The binder covered a patch on a thioredoxin-like fold domain-containing protein from an Anaerolineae bacterium. On one side lay a short helix bearing a phenylalanine and an aspartate, in the middle a loop carrying a leucine, and beyond that a stretch of small, mostly polar residues and a lysine.

Target sequence: MLQVKVLGSGCPNCKRLEAETRAALDAAHIAYELEKVTDFDQIAAFGVLSTPGLVMNGKVVSSGKIPARSRITEWAKEIEAVTE

Starting binder, a 90-residue minibinder: SSGEERRRIRRMRRLLEFARKLIRYAREIVRRGVDEIPDNAESFLETLREYLEKFREEARRHPRLRREIEEVIRNLEEVLRELREVMRAQ

A model of the two together, with the target as the first chain:
Amino acid sequence: MLQVKVLGSGCPNCKRLEAETRAALDAAHIAYELEKVTDFDQIAAFGVLSTPGLVMNGKVVSSGKIPARSRITEWAKEIEAVTE
Amino acid sequence: SSGEERRRIRRMRRLLEFARKLIRYAREIVRRGVDEIPDNAESFLETLREYLEKFREEARRHPRLRREIEEVIRNLEEVLRELREVMRAQ
Repeated sequence: MLQVKVLGSGCPNCKRLEAETRAALDAAHIAYELEKVTDFDQIAAFGVLSTPGLVMNGKVVSSGKIPARSRITEWAKEIEAVTE
Repeated sequence: SSGEERRRIRRMRRLLEFARKLIRYAREIVRRGVDEIPDNAESFLETLREYLEKFREEARRHPRLRREIEEVIRNLEEVLRELREVMRAQ
């Protein structure tokens, strides 16, 4: 099961990233759990210089932007292919 | 309790260290100038503002770290001004 984290203070872009990520993974029928990480200490620990950040199975795949849904799906599939 | 306070202080120091990393990165953007502004510069500005507001809140709550927090606040304010100037010139 894909472990997804959305990093950010809960700003509008952070909320949009969450929505886009859910939409992409749902449409691709990818099983996932999504956590919103809003604590500054936890966000900093990922080393993300710009929020919102997108993390899949501990890997930062995007930061400071809202990627296209097709990119989100591609990253999810790539990470699932190597995770096991 | 004193254990919880020590953990809060350690977390704040790690956050200050990370903020100094953000400041160094911001200064590098300013140094490079208008031709090398990263695509996510607006998101980075907003991130810097969020850290600035966080440290403004925390300065009142950490008397032992207040001087250190206030130094980071001043540096964040400076790089925000400089970075906005570089981006406006673009």

The complexes described here were all modelled by computer, so both the structures and the binding outcomes were predictions, not measurements.

At the start, the binder's first helix paired Arg11 with the target's Asp41 and laid Phe18, Lys21, Leu22 and Tyr25 against the target's Leu49. Binder residues Leu15, Glu50, Tyr51 and Lys54 gathered around the target's Phe40. From the binder's second helix, Ser43 hydrogen-bonded to the backbone of target Gly64, Thr47 to Thr51, and Glu50 to Ser9. A script chose the binder mutations, applying each set to the current lead, which was initially this starting design.

The first design, Asp39Glu/Phe44His, ranked worse than the start. Asp39, in a binder loop, had made no lasting contact, while the longer glutamate reached the target's Lys65 to form a salt bridge. Phe44, on the second helix, had only grazed the target's Leu49 and Ser50. Histidine leaned on Leu49 and hydrogen-bonded to its backbone and to Ser50. Elsewhere, binder Leu15 picked up Asp41 and binder Thr47 lost its packing against Ser50. These mostly attractive contacts did not explain the drop.

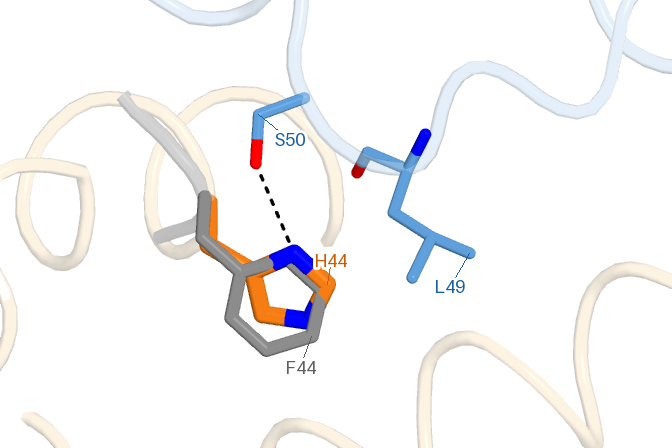
Phe44His beside the target's Leu49 and Ser50, with the old side chain in gray, the new one in orange and target residues in blue, as in all the close-ups. Here and below, any dashes link polar atoms that lie close in one sampled model; the description keeps to bonds found in a majority of the models.

Tyr25Arg/Tyr51Phe ranked far worse, and no reliable bound arrangement emerged. Tyr25 had rested on the target's Leu49, and Tyr51 on its Phe40. Putting a flexible, charged arginine beside a leucine was a bigger chemical change than removing a hydroxyl, though this pair alone could not assign the blame.

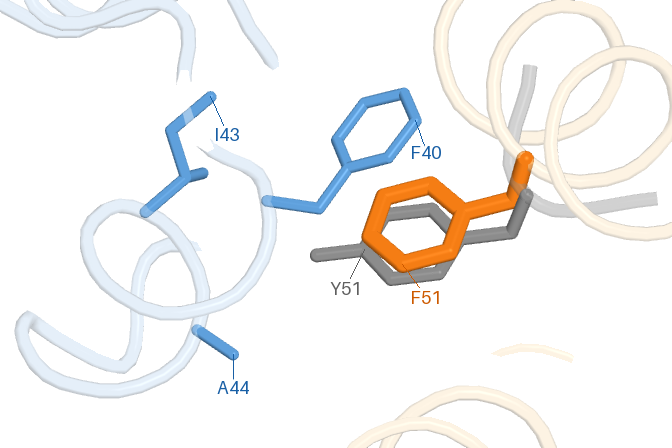
Tyr51Phe with the target's Phe40, Ile43 and Ala44.

Arg11Tyr, on its own, also ranked far worse and left the binder's placement uncertain. Arg11 had both lain against the target's Asp41 and formed a salt bridge with it. A neutral tyrosine cannot supply that charge pairing, which suggested that the salt bridge helped locate the first helix.

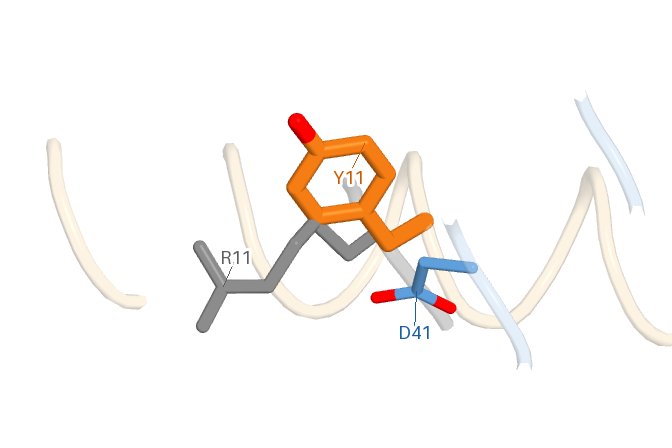
Arg11Tyr next to the target's Asp41.

With Leu22Phe/Lys54Val, the design ranked far below the current lead and yielded no trustworthy complex. Leu22 had touched the target's Leu49, where a rigid phenyl ring may have been too bulky. Lys54 had lain against the target's Phe40. Lysine's long hydrocarbon stem can cover an aromatic ring, whereas valine is short and less comfortable in a helix. Either change could have been responsible.

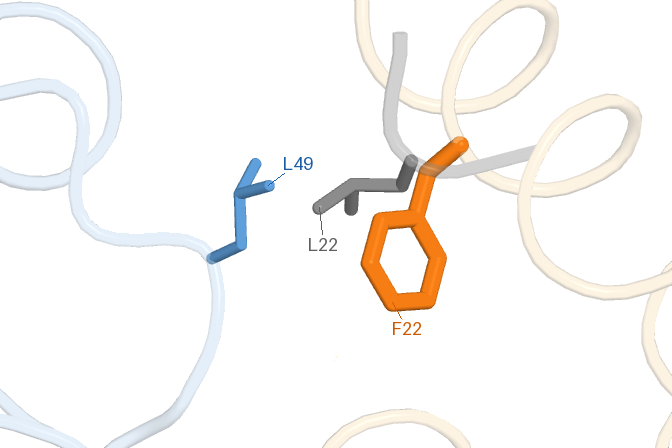
Leu22Phe alongside the target's Leu49.

Phe44His alone ranked worse. Histidine again replaced a glancing contact with packing on the target's Leu49 and hydrogen bonds to that residue's backbone and to Ser50, while binder Phe18 gained contact with Val48. New hydrogen bonds have to repay the cost of stripping water from polar groups, and in these surroundings they perhaps did not.

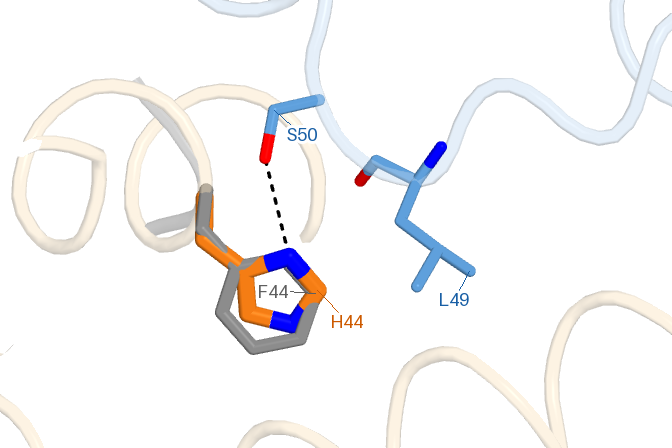
Phe44His as a single mutation, with the target's Leu49 and Ser50.

Next came Phe18Tyr/Leu22Met, which ranked worse as well. Phe18 had spread across the target's Ala44, Gly47 and Leu49. Tyrosine kept Ala44 and Leu49, traded Gly47 for Val48, and hydrogen-bonded to the Val48 backbone. Meanwhile, methionine only brushed Leu49, where Leu22 had sat firmly. The looser hydrophobic fit may have outweighed the added bond, but the two mutations were not tested separately.

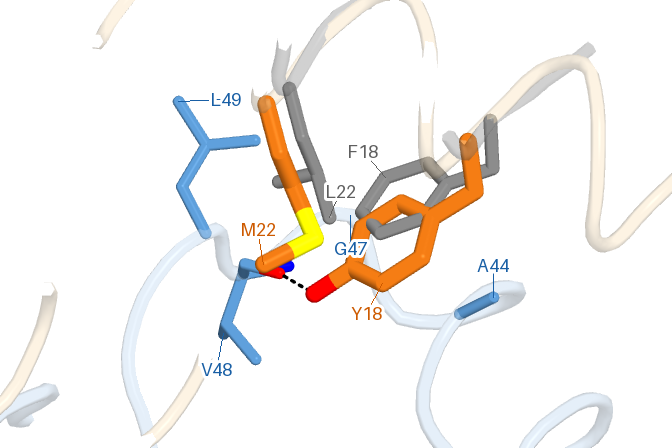
Phe18Tyr/Leu22Met with the target's Ala44, Gly47, Val48 and Leu49.

Asp39Glu/Ser43Ala ranked better and became the current lead. Neither aspartate nor glutamate at binder position 39 held a steady contact in this comparison. Alanine stayed against the target's Gly64 but gave up the hydrogen bond that Ser43 had made to its backbone. The contacts therefore offered no clear reason for the gain. Alanine's preference for helices might have steadied the second helix, although the credit belonged to the pair.

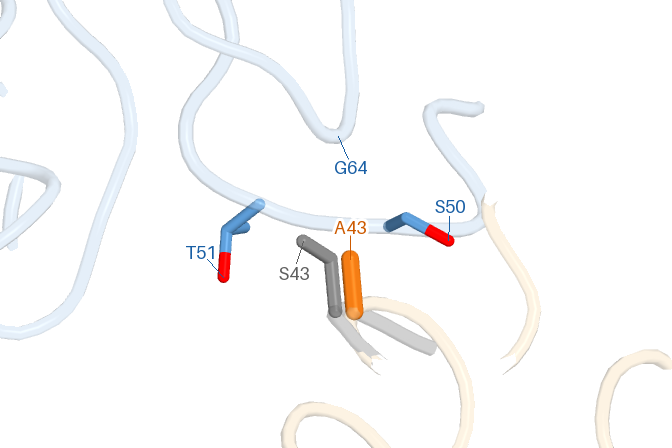
Ser43Ala near the target's Ser50, Thr51 and Gly64.

Asn40Asp/Met87Leu ranked better still, and both mutations were carried forward. In the preceding lead, the binder's loop residue Asn40 had only skimmed the target's Ser50, Ser63 and Gly64. Aspartate hydrogen-bonded to Ser50 and settled against Gly64, and a carboxylate is a good acceptor for a serine hydroxyl. Position 87, on the binder's third helix, had no lasting target contact before or after, so any contribution from it was presumably indirect.

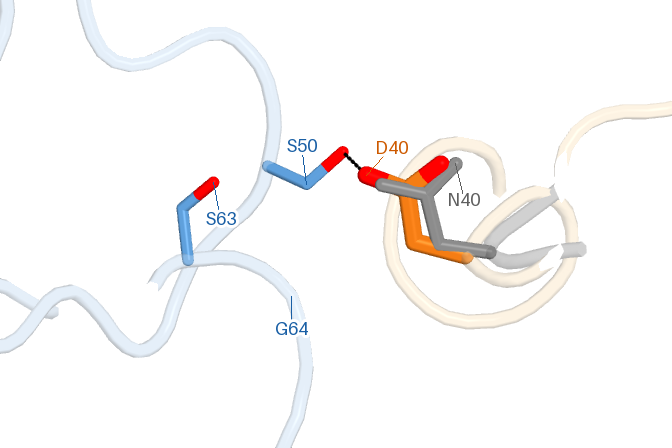
Asn40Asp with the target's Ser50, Ser63 and Gly64.

Arg11Tyr/Tyr25Val ranked worse than this new lead. Tyr11 still touched the target's Asp41, but the salt bridge was gone, and the short Val25 scarcely reached Leu49, which Tyr25 had covered. Both changes thinned the first helix's contacts, and the result fitted the earlier setback with Arg11Tyr.

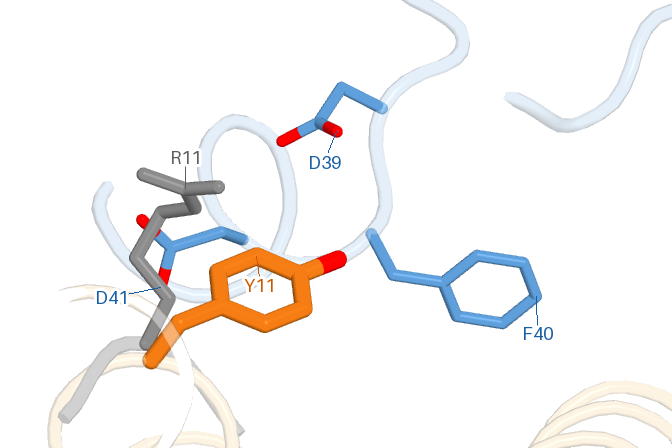
Arg11Tyr beside the target's Asp39, Phe40 and Asp41.

The Phe18Ile/Lys54Val design ranked far worse, with no dependable placement on the target. Isoleucine lacks the broad, flat face that Phe18 had laid over the target's Ala44, Gly47 and Leu49, and valine lacks the reach that took Lys54 to Phe40. Lys54Val had now appeared in two steep declines, but never by itself.

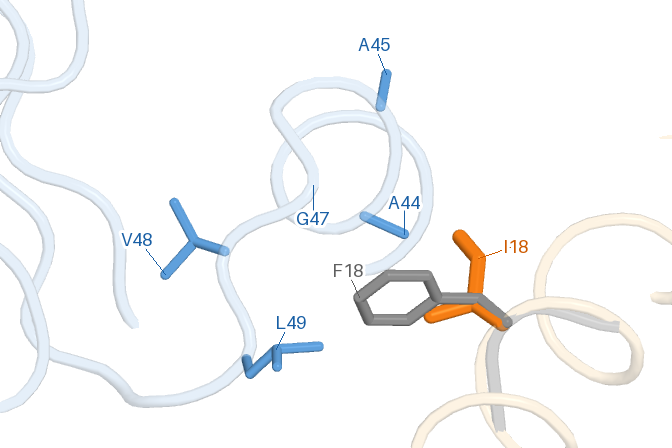
Phe18Ile, with the variant laid onto the earlier design's pose, near the target's Ala44, Ala45, Gly47, Val48 and Leu49.

Phe44His, made on the current lead, ranked better and was kept. Phe44 had rested on the target's Leu49 in this background. Histidine preserved that contact and added the same hydrogen bonds as before, to the Leu49 backbone and Ser50. This time, binder Asp40 also gained packing against Ser50. Since the histidine's own contacts were unchanged from its earlier appearances, the reversal probably came from its surroundings, with Asp40 a plausible partner at Ser50.

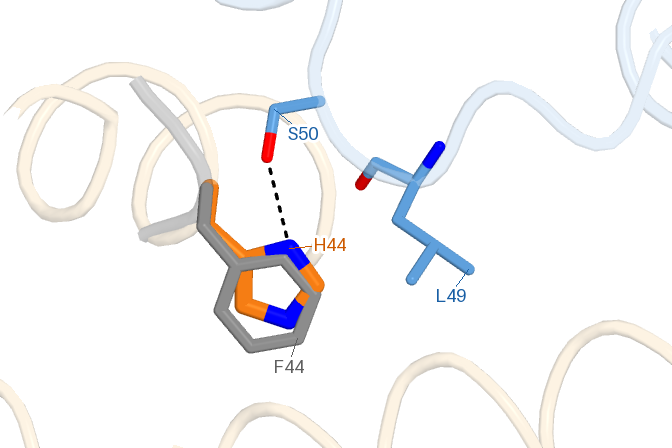
Phe44His in the Asp40-containing binder, with the target's Leu49 and Ser50.

Thr47Lys/Lys54Glu ranked far worse, and the modelling could not place the binder with confidence. Thr47 had hydrogen-bonded to the target's Thr51, including its backbone, a close-range fit that a long lysine would struggle to copy. Glu54 put a shorter, negatively charged side chain where lysine had covered the target's Phe40. Their separate effects remained unknown.

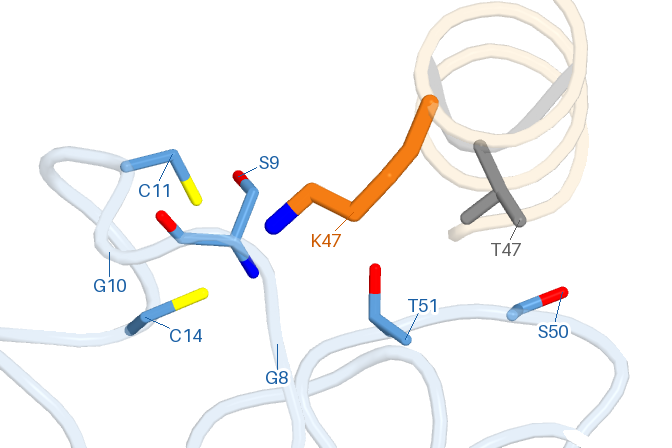
Thr47Lys, with the variant laid onto the earlier design's pose, among the target's Gly8, Ser9, Gly10, Cys11, Cys14, Ser50 and Thr51.

Asp40Asn, a return to the starting residue, ranked far worse. Asparagine kept the hydrogen bond to the target's Ser50 and the contact with Gly64, losing only the packing against Ser50. So small a change in contacts hardly explained so large a fall, and the missing negative charge may have mattered more. This mutation isolated the value of Asp40 in the current lead. It also matched a pattern: every design combining His44 with Asn40 had ranked worse than its parent.

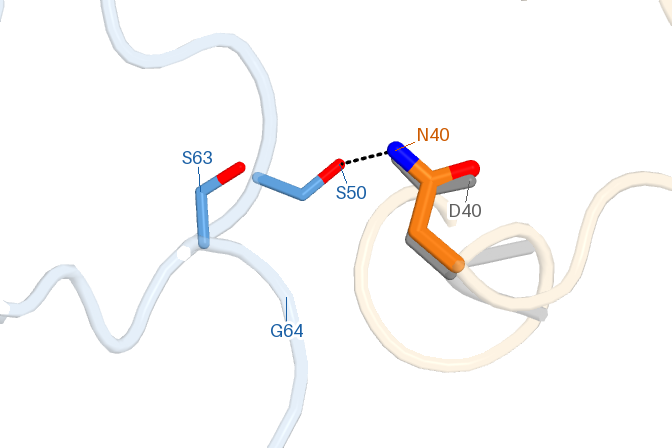
Asp40Asn with the target's Ser50, Ser63 and Gly64.

Tyr51Phe ranked about the same, so the current lead stayed. Both rings sat against the target's Phe40, and the hydroxyl appeared dispensable. That pointed to Tyr25Arg as the likelier cause of the earlier Tyr25Arg/Tyr51Phe result, although the background had changed since then.

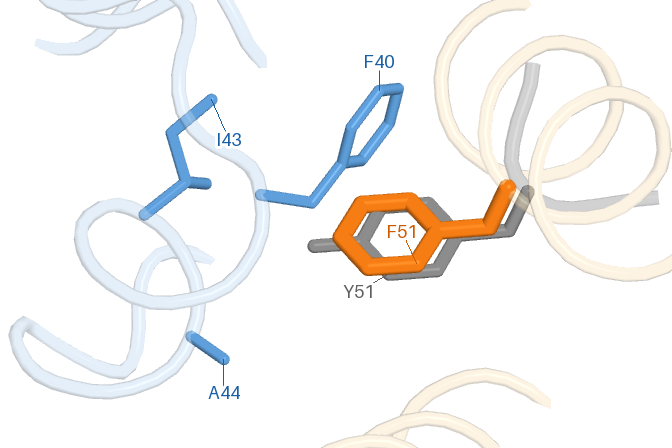
Tyr51Phe as a single mutation, near the target's Phe40, Ile43 and Ala44.

The ranking was worse for Leu15Asn/Glu39Lys. Asn15 exchanged leucine's hydrophobic contact with the target's Phe40 for a hydrogen bond to Asp41, and binder Glu50 also slipped off Phe40. In the current lead, Glu39 had come to lie against the target's Lys65 in a salt bridge. Lys39 lost that pairing and only grazed Gly64. Uncovering Phe40 and bringing like charges together were both plausible costs.

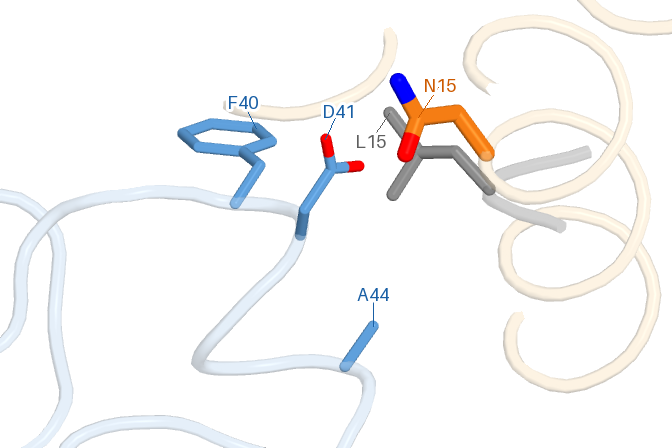
Leu15Asn beside the target's Phe40, Asp41 and Ala44.

Ala43Asn ranked about level with the current lead and was not kept. Asparagine retained alanine's contact with the target's Gly64 and added hydrogen bonds to the Gly64 backbone and to Asn13. As with serine at this position, polar contacts brought no evident advantage, perhaps because they were offset by lost water interactions or a weaker preference for the helix.

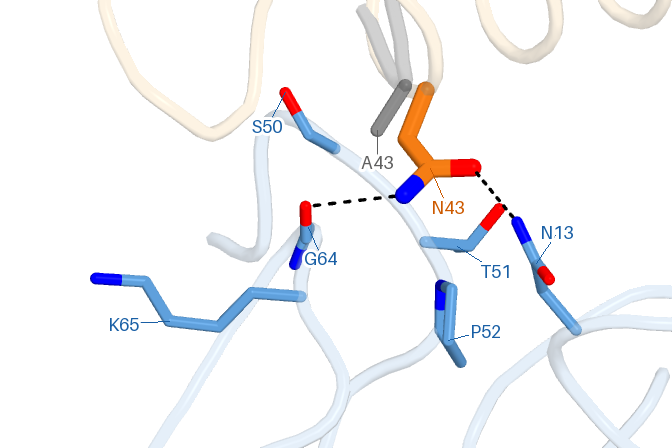
Ala43Asn with the target's Asn13, Ser50, Thr51, Pro52, Gly64 and Lys65.

The best design overall carried Asp39Glu/Asn40Asp/Ser43Ala/Phe44His/Met87Leu. It ranked far better than the start, and its interface was predicted with confidence.

Final binder sequence: SSGEERRRIRRMRRLLEFARKLIRYAREIVRRGVDEIPEDAEAHLETLREYLEKFREEARRHPRLRREIEEVIRNLEEVLRELREVLRAQ

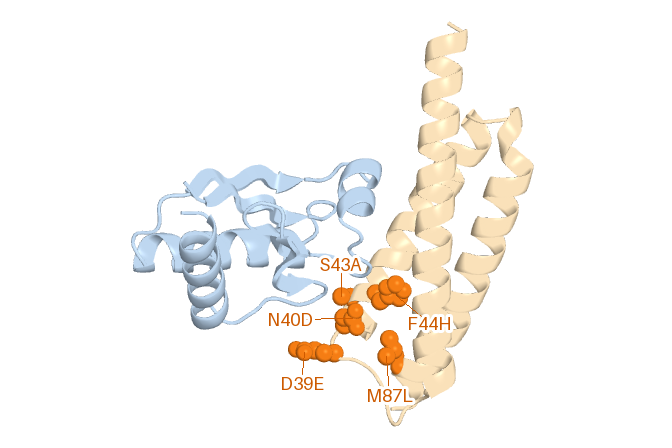
The whole final complex, with the target in pale blue, the binder in pale orange and the side chains that differ from the start as orange spheres.

For this target, the predictions favored hydrophobic cover over Phe40 and Leu49. Around Phe40, the binder used Leu15, either tyrosine or phenylalanine at position 51, and the long side chains of Glu50 and Lys54, with Glu50 also bonding to the target's Ser9. Around Leu49, it used the flat ring of Phe18, Leu22 and the aromatic Tyr25. Designs that shortened or reshaped these side chains, or made them more polar, generally ranked worse, though the evidence came from paired mutations.

At the polar part of the site, the predictions favored an aspartate at binder position 40 facing the target's Ser50, with His44 helping only in a background that included it. Thr47 supplied a compact hydrogen-bonding partner for the target's Thr51, and alanine sufficed at position 43 opposite Gly64. At the edges, the favored design matched charges, with binder Arg11 against Asp41 and binder Glu39 against Lys65. The changes to avoid, by these predictions, were removing the charge at binder position 11 or 40 and giving up close hydrophobic packing for an extra hydrogen bond.